The target is a flavodoxin-like fold domain-containing protein from Weeksellaceae.

Target sequence: MNKQIIINGSHHRTGKTTELIKEIYPEITSLKLIDFTIEIYNYDEVYSDKDQFLEIINQILAYDEIIFATPVYWYSMSSLMKIFFDRLTDLIGSQEPIGRKLMGKKVRVITSSIGNHLGENFFLPFEETVTYMHLEYLGGKHYLNKK

Starting binder: DAPREALRELVDDARRYAGLDLPDDPEAAYRALRRRYPRVEIRVFPLRRPDPDHPGAPFEVVVRFRDDAGEQFAALVPVPAEDVPAVLEFLRAQ

Structure prediction before any mutation:
């Protein structure tokens, strides 16, 4: 059985990305990154007791497929999603044992924007990062927001 | 031979993450891993970082070990492009 989890990088808890998720994946567990404290990556890989990155990763471990959902901000993923992606560095460093548990999981990406101005390389950072982490990239899809 | 050497290196990597004592003999150790983690998936990925012990290897073979309770980990070994088919065949046949 392929269990799916959505990681929502929207800066709005009830915005257009959340509406899209409810439309496409109404029955799928969704975590909103805005609901967590995720400290920016630092080279020491030392974070305060408020940091919740590993809490999110540990929830992801129970699933076979991760769906990243983000609005398009300036031709790219949201800043919350980018902070989360930067923190994946911990999983090949100080937290490598947890990273070894993620390997082989599947990844999809969905994104939405008002205009049809998705940059030609929007999905490339997802594909390159996911492949580097030895996850299976299944592709990305762009949706136009309804006015 | 390349498949047996790859198996030995894979098992050496797995010892760090498996959470159980494994036999010294690499083939016995791999069988023990497969008994403990009956759901095995084998994939090939581009090598993430240069490895001085495998100069020029462009790939690593990744073996994902999973049990029925959801416990899992992966072990990996760099492999030269020419050896990949034989290594995959050997690991899958074990």
């Amino acid at each position: 059985m392929n269990k799916q989890i959505i990681i929502n990088g929207s800066h709005h808890r009830t915005g257009k990305t959340t509406e899209l998720i409810k439309e496409i994946y109404p029955e799928i567990t969704s975590l909103k990154l805005i609901d967590f404290t995720i400290e920016i990556y630092n080279y020491d890989e030392v974070y305060s007791d408020k940091d919740q990155f590993l809490e999110i990763i540990n929830q992801i471990l129970a699933y076979d497929e991760i769906i990243f959902a983000t609005p398009v901000y300036w031709y790219s993923m949201s800043s919350l999603m980018k902070i989360f992606f930067d923190r994946l560095t911990d999983l090949i460093g100080s937290q490598e044992p947890i990273g070894r548990k993620l390997m082989g999981k599947k990844v999809r990406v969905i994104t939405s924007s008002i205009g049809n101005h998705l940059g030609e390389n929007f999905f490339l950072p997802f594909e390159e990062t996911v492949t580097y982490m030895h996850l299976e990239y299944l592709g990305g899809k762009h949706y136009l927001n309804k006015k | 031979d390349a498949p047996r050497e790859a198996l030995r290196e894979l098992v050496d990597d797995a010892r760090r993450y498996a959470g159980l004592d494994l036999p010294d003999d690499p083939e016995a150790a791999y069988r023990a891993l497969r008994r403990r983690y009956p759901r095995v998936e084998i994939r090939v990925f581009p090598l993430r970082r240069p490895d001085p012990d495998h100069p020029g290897a462009p790939f690593e073979v990744v073996v994902r070990f999973r049990d029925d309770a959801g416990e899992q980990f992966a072990a990996l070994v760099p492999v030269p492009a020419e050896d990949v088919p034989a290594v995959l065949e050997f690991l899958r046949a074990q």

Every structure and every verdict on binding here comes from computation, not measurement.

## Step 1: Q72S+L76F

With Q72S+L76F, in the binder's third strand, predicted affinity falls sharply. Q72 had hydrogen-bonded to the backbone of target K101, and L76 had rested against target R100 and M103. Serine may be too short or phenylalanine too bulky, but the variant cannot be placed reliably. The starting design remains the template, the best design so far, on which the next replacements are made.

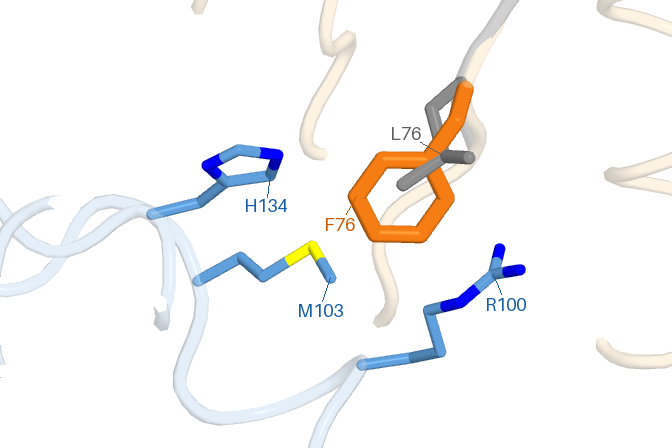
L76F beside target R100, M103 and H134, with the old side chain gray, the new one orange and target residues blue. In every panel, a dashed line is a polar contact in that particular model; the text counts only contacts that most of the models share.

## Step 2: F45L+E60S

F45L+E60S is expected to enhance affinity. On the first strand, leucine keeps phenylalanine's contacts with target H134 and L135 and adds E136. On the second, serine gives up glutamate's hydrogen bond to target H134. Binder R16 and Y17 also gain bonds to target E96, suggesting that the smaller side chains let the binder settle differently. This variant becomes the template.

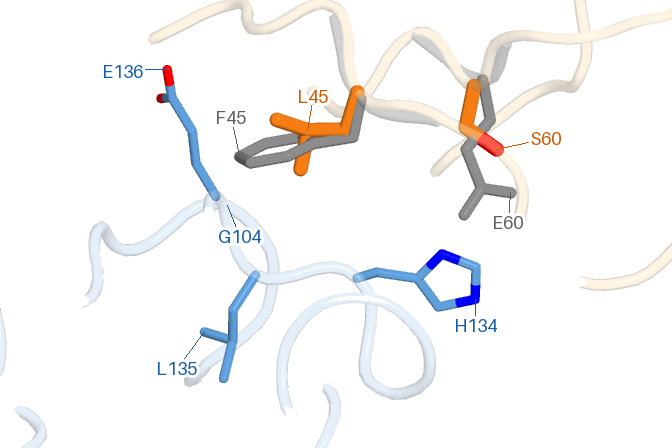
F45L+E60S with target G104, H134, L135 and E136.

## Step 3: E41Q+A74L

Predicted affinity drops steeply with E41Q+A74L, and no dependable pose emerges. Binder E41 had no steady partner, whereas A74, on the third strand, bonded through its backbone to target R100 and lay against M103. Leucine plausibly obstructs that close approach.

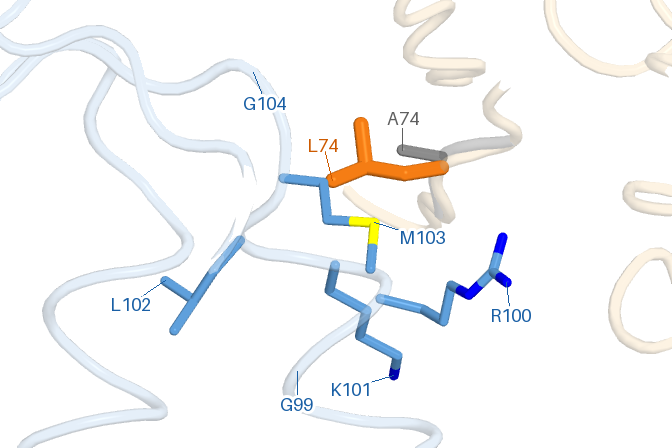
A74L against the target stretch from G99 to G104.

## Step 4: Q72R+F73G

Q72R+F73G is expected to reduce affinity greatly, leaving the binding mode uncertain. In the template, Q72 hydrogen-bonds to target K105 and the backbone of target L61, while F73 only grazes the target. Arginine would bring positive charge near that lysine, and glycine may loosen the third strand.

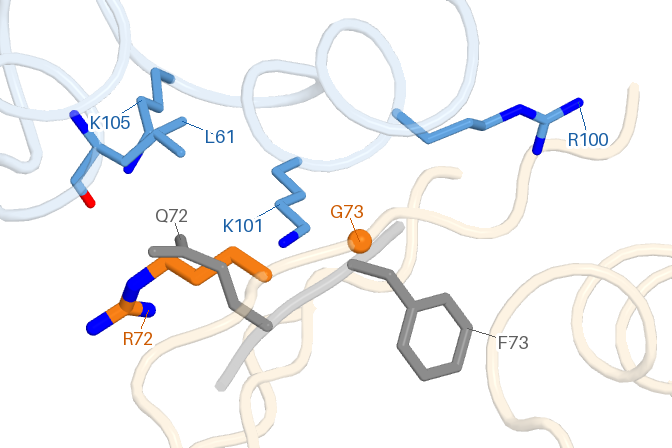
Q72R+F73G near target L61, R100, K101 and K105.

## Step 5: L45F+R49H

After L45F+R49H, predicted affinity falls, so the template stands. Restoring phenylalanine loses the contact with target E136, while histidine in the binder's loop lies against target Y132 as arginine did. Binder R48 also loses its salt bridge to target E127. Together with step 2, this suggests that leucine fits position 45 better, though neither step isolates it.

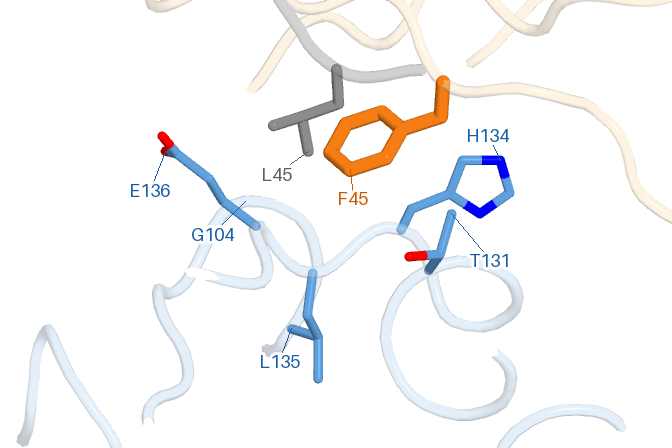
L45F among target T131, H134, L135 and E136.

## Step 6: R48M+S60T

R48M+S60T brings a large fall in predicted affinity. From the binder's loop, R48 had formed salt bridges with target E127 and E128 and leaned on T131; binder S60 had only brushed target H134. The new contacts are unresolved, but uncharged methionine could not supply those salt bridges.

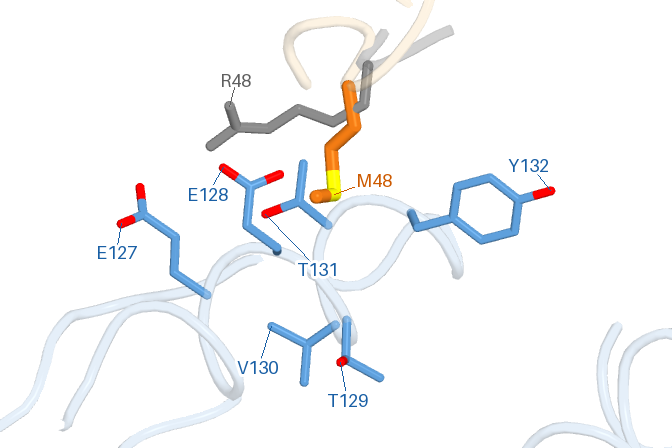
R48M beside the target segment from E127 to Y132.

## Step 7: L47T+R48Y

Affinity is predicted to be far lower with L47T+R48Y, which has no trustworthy pose. Binder L47 had scarcely met target H134, so suspicion falls on position 48, where tyrosine offers bulk but no positive charge for target E127 and E128.

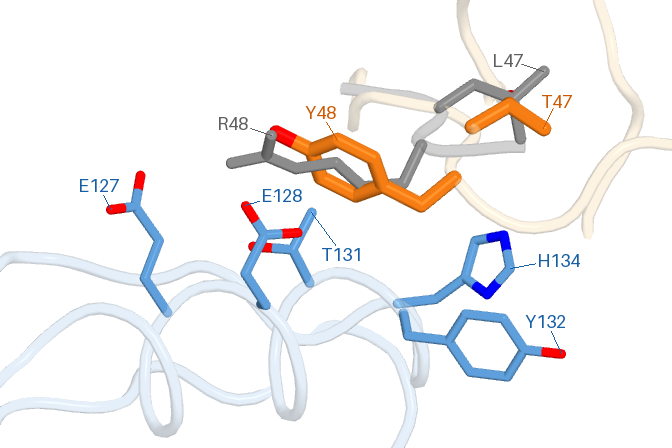
L47T+R48Y with target E127, E128, T131, Y132 and H134.

## Step 8: R64K+F73Y

The replacements R64K+F73Y are expected to reduce affinity severely. On the second strand, R64 had lain against target M103 and G104, despite the like charge of nearby K105; binder F73 had made little contact. Lysine may not reproduce the packing of arginine's broad, flat end, but without a reliable pose the cause stays open.

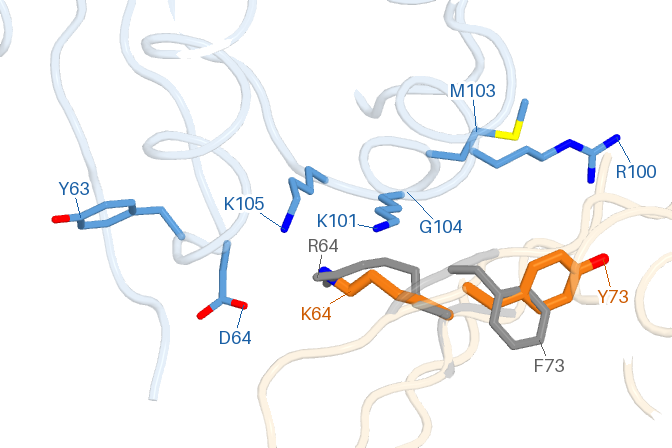
R64K+F73Y near target R100, K101, M103, G104 and K105.

## Step 9: Y17F+F73N

With Y17F+F73N, predicted affinity rises. In the first helix, phenylalanine stays against target R100 but gives up tyrosine's contacts with target E96, including a hydrogen bond. Binder N73, like F73, only skims the target, and binder A74 loses its backbone-to-backbone bond with target R100. These contacts do not explain the gain. Both replacements enter the template.

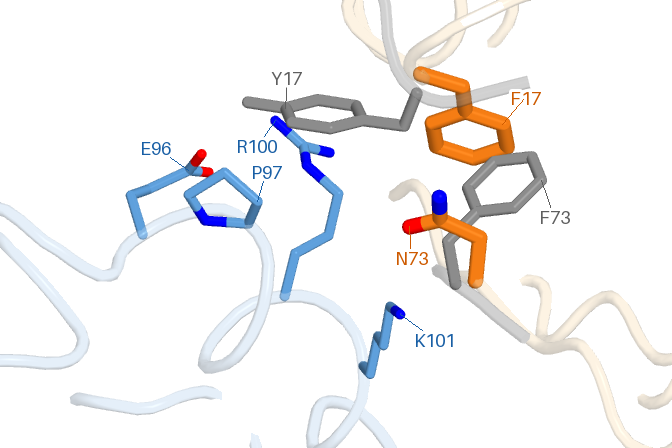
Y17F+F73N with target E96, P97, R100 and K101.

## Step 10: L45M+Q72S

L45M+Q72S sends predicted affinity far down, and the binder's placement becomes doubtful. Flexible methionine may fit target L135 and E136 less snugly than branched leucine. Serine probably cannot reach glutamine's partners, target L61 and K105, which would also fit step 1.

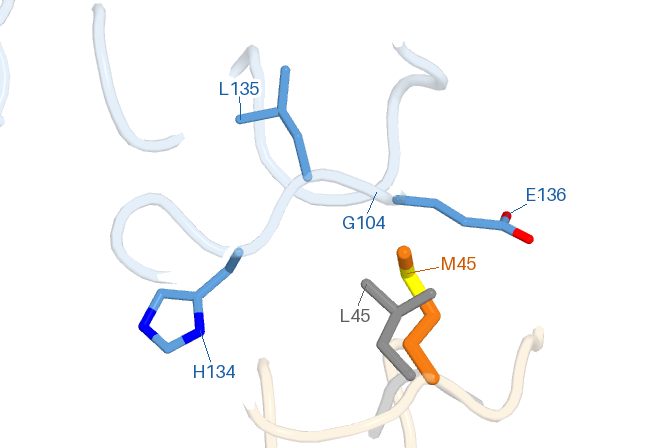
L45M beside target G104, H134, L135 and E136.

## Step 11: D13E+L45Q

A large loss of affinity is expected from D13E+L45Q, for which no clear pose is found. D13, in the first helix, had a salt bridge with target R100, and a longer acid may misalign it. Glutamine would put a polar amide where leucine met target L135 and E136.

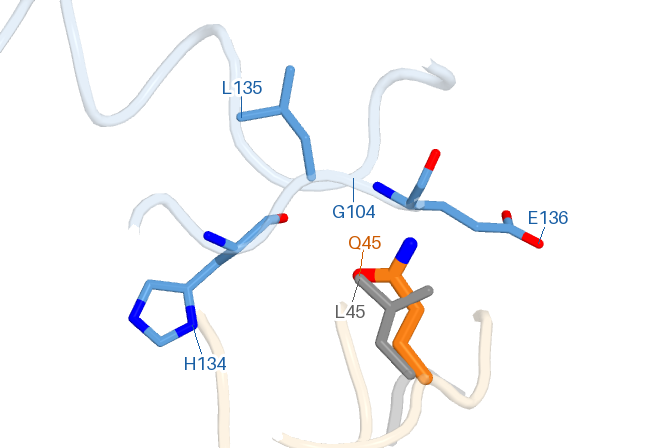
L45Q with target G104, H134, L135 and E136.

## Step 12: R43L+R49H

R43L+R49H is expected to enhance affinity and becomes the template. On the first strand, R43 had a salt bridge to target E136 and a hydrogen bond to the backbone of G104, but sat near positively charged target K106. Leucine simply rests on G104, perhaps gaining more from relieved repulsion than it loses in bonds. Binder position 49 trades a salt bridge with target E128 for packing against Y132. R49H also accompanied the decline in step 5, so its own contribution is unclear.

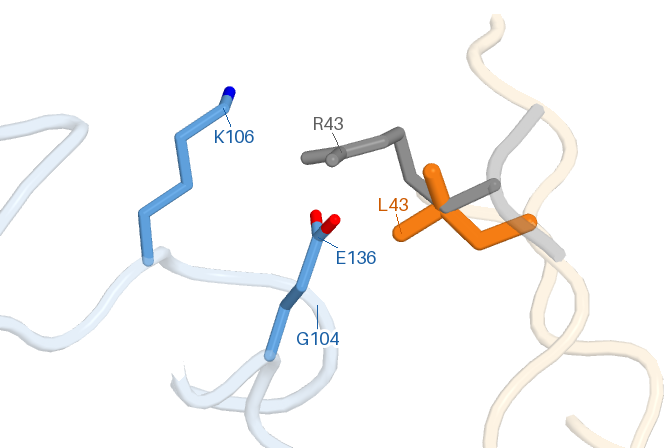
R43L near target G104, K106 and E136.

## Step 13: D13E+A74Q

Predicted affinity falls heavily with D13E+A74Q, and the new contacts cannot be assigned. Both original residues held target R100, D13 by charge and A74 through its backbone. As in steps 3 and 11, longer side chains may disturb a closely fitted site.

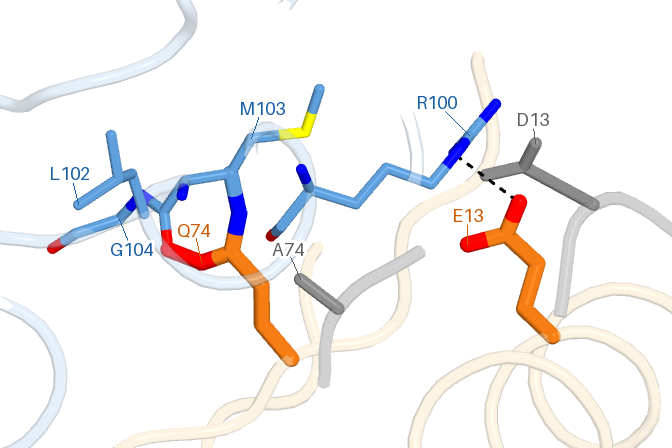
D13E+A74Q with target R100, L102, M103 and G104.

## Step 14: R48W+N73D

R48W+N73D is expected to reduce affinity drastically and yields no credible pose. Tryptophan cannot replace arginine's salt bridges to target E127 and E128. Aspartate might attract target R100, which binder N73 had touched, but any such benefit fails to rescue the pair.

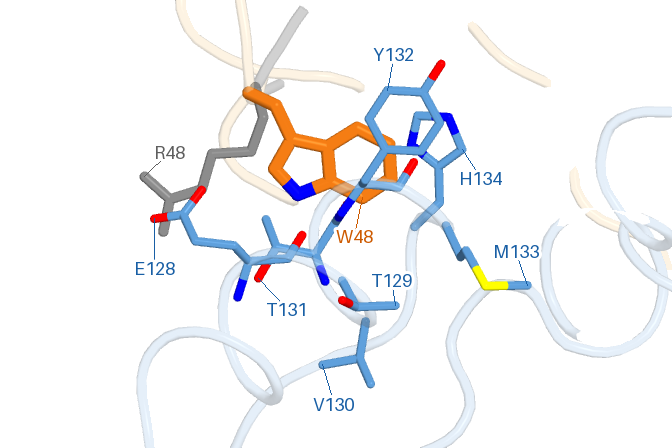
R48W beside the target segment from E128 to H134.

## Step 15: F17K+E41M

Under F17K+E41M, predicted affinity plunges and the binder has no settled position. Lysine would set a positive charge beside target R100, where the aromatic ring had packed. That seems a likelier cause than losing binder E41's marginal contact with target K106.

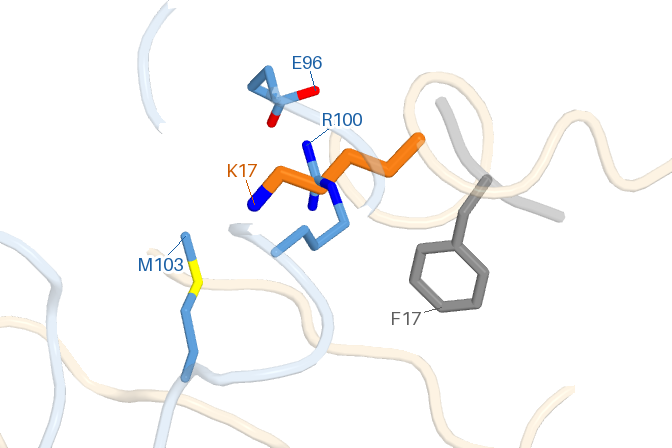
F17K near target E96, R100 and M103.

## Step 16: R16M+L43K

R16M+L43K lowers predicted affinity. In the first helix, methionine forfeits R16's salt bridge to target E96. Binder K43 regains the bonds to target G104 and E136 that arginine once made, yet the pair still trails the template. As in step 12, those bonds do not appear decisive.

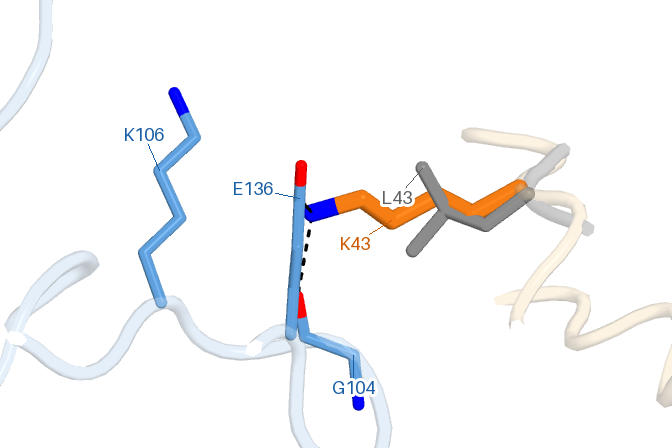
L43K with target G104, K106 and E136.

## Step 17: R48G+R66D

Predicted affinity is much reduced by R48G+R66D. Glycine loses the salt bridges to target E127 and E128 and hardly reaches T131 and Y132. On the second strand, R66 had paired with target D64; aspartate, sharing that residue's charge, finds no steady partner. Binder L45 also leaves target H134. Lost charge pairing is the probable cause.

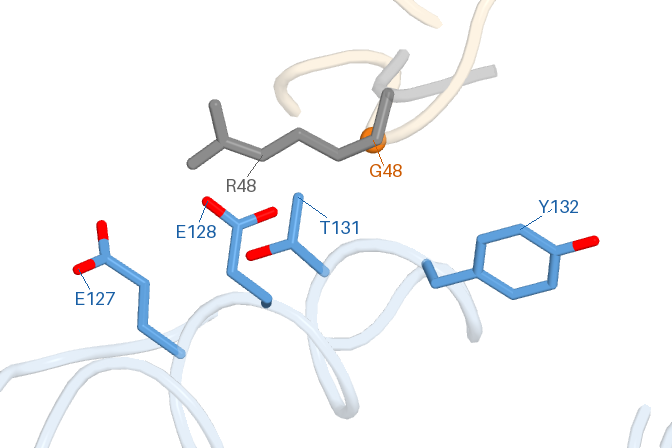
R48G beside target E127, E128, T131 and Y132.

## Step 18: H49V+R64L

H49V+R64L is expected to reduce affinity sharply, so the template is unchanged. Binder H49 had packed against target Y132, and binder R64 against target M103 and G104. The shorter aliphatic replacements may not reach these surfaces, though the pose is too uncertain to tell.

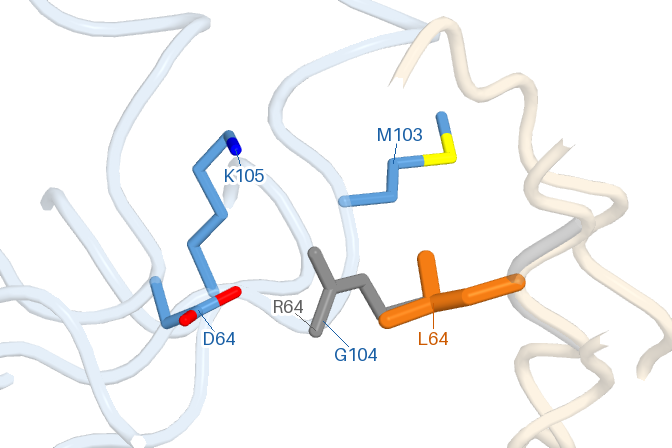
R64L near target D64, M103, G104 and K105.

## What the target asks of a binder

The best design is the template from step 12. It carries Y17F+R43L+F45L+R49H+E60S+F73N, its interface is modelled with confidence, and its predicted affinity is far above that of the start.

Final binder: DAPREALRELVDDARRFAGLDLPDDPEAAYRALRRRYPRVEILVLPLRHPDPDHPGAPFSVVVRFRDDAGEQNAALVPVPAEDVPAVLEFLRAQ

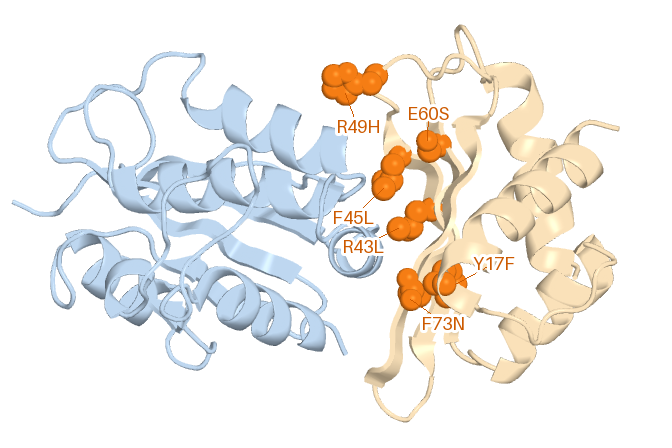
The final complex, with the target pale blue, the binder pale orange and side chains that differ from the start as orange spheres.

Because replacements come in pairs, preferences at single positions are inferences. The predictions favor matched charges: binder R48 with target E127 and E128, binder R66 with target D64, binder R16 with target E96, and binder D13 with target R100. Around that target arginine, they favor an aromatic ring at binder position 17 and a small alanine at 74, whose backbone can approach closely.

For packing, they favor leucine at binder positions 43, 45 and 76, covering target M103, G104 and H134 to E136, with binder R64 alongside. Binder Q72 has the reach to bond with target L61 and K105. Binder H49, S60 and N73 belong to favored pairs, without evidence of individual benefit.

On the binder, the predictions argue against removing the charge at 48, lengthening 13 or 74, exchanging R64 or Q72, and placing lysine at 17. An extra salt bridge need not help where a like charge lies close by, as at 43, and even replacements that preserve charge can accompany large losses in predicted affinity.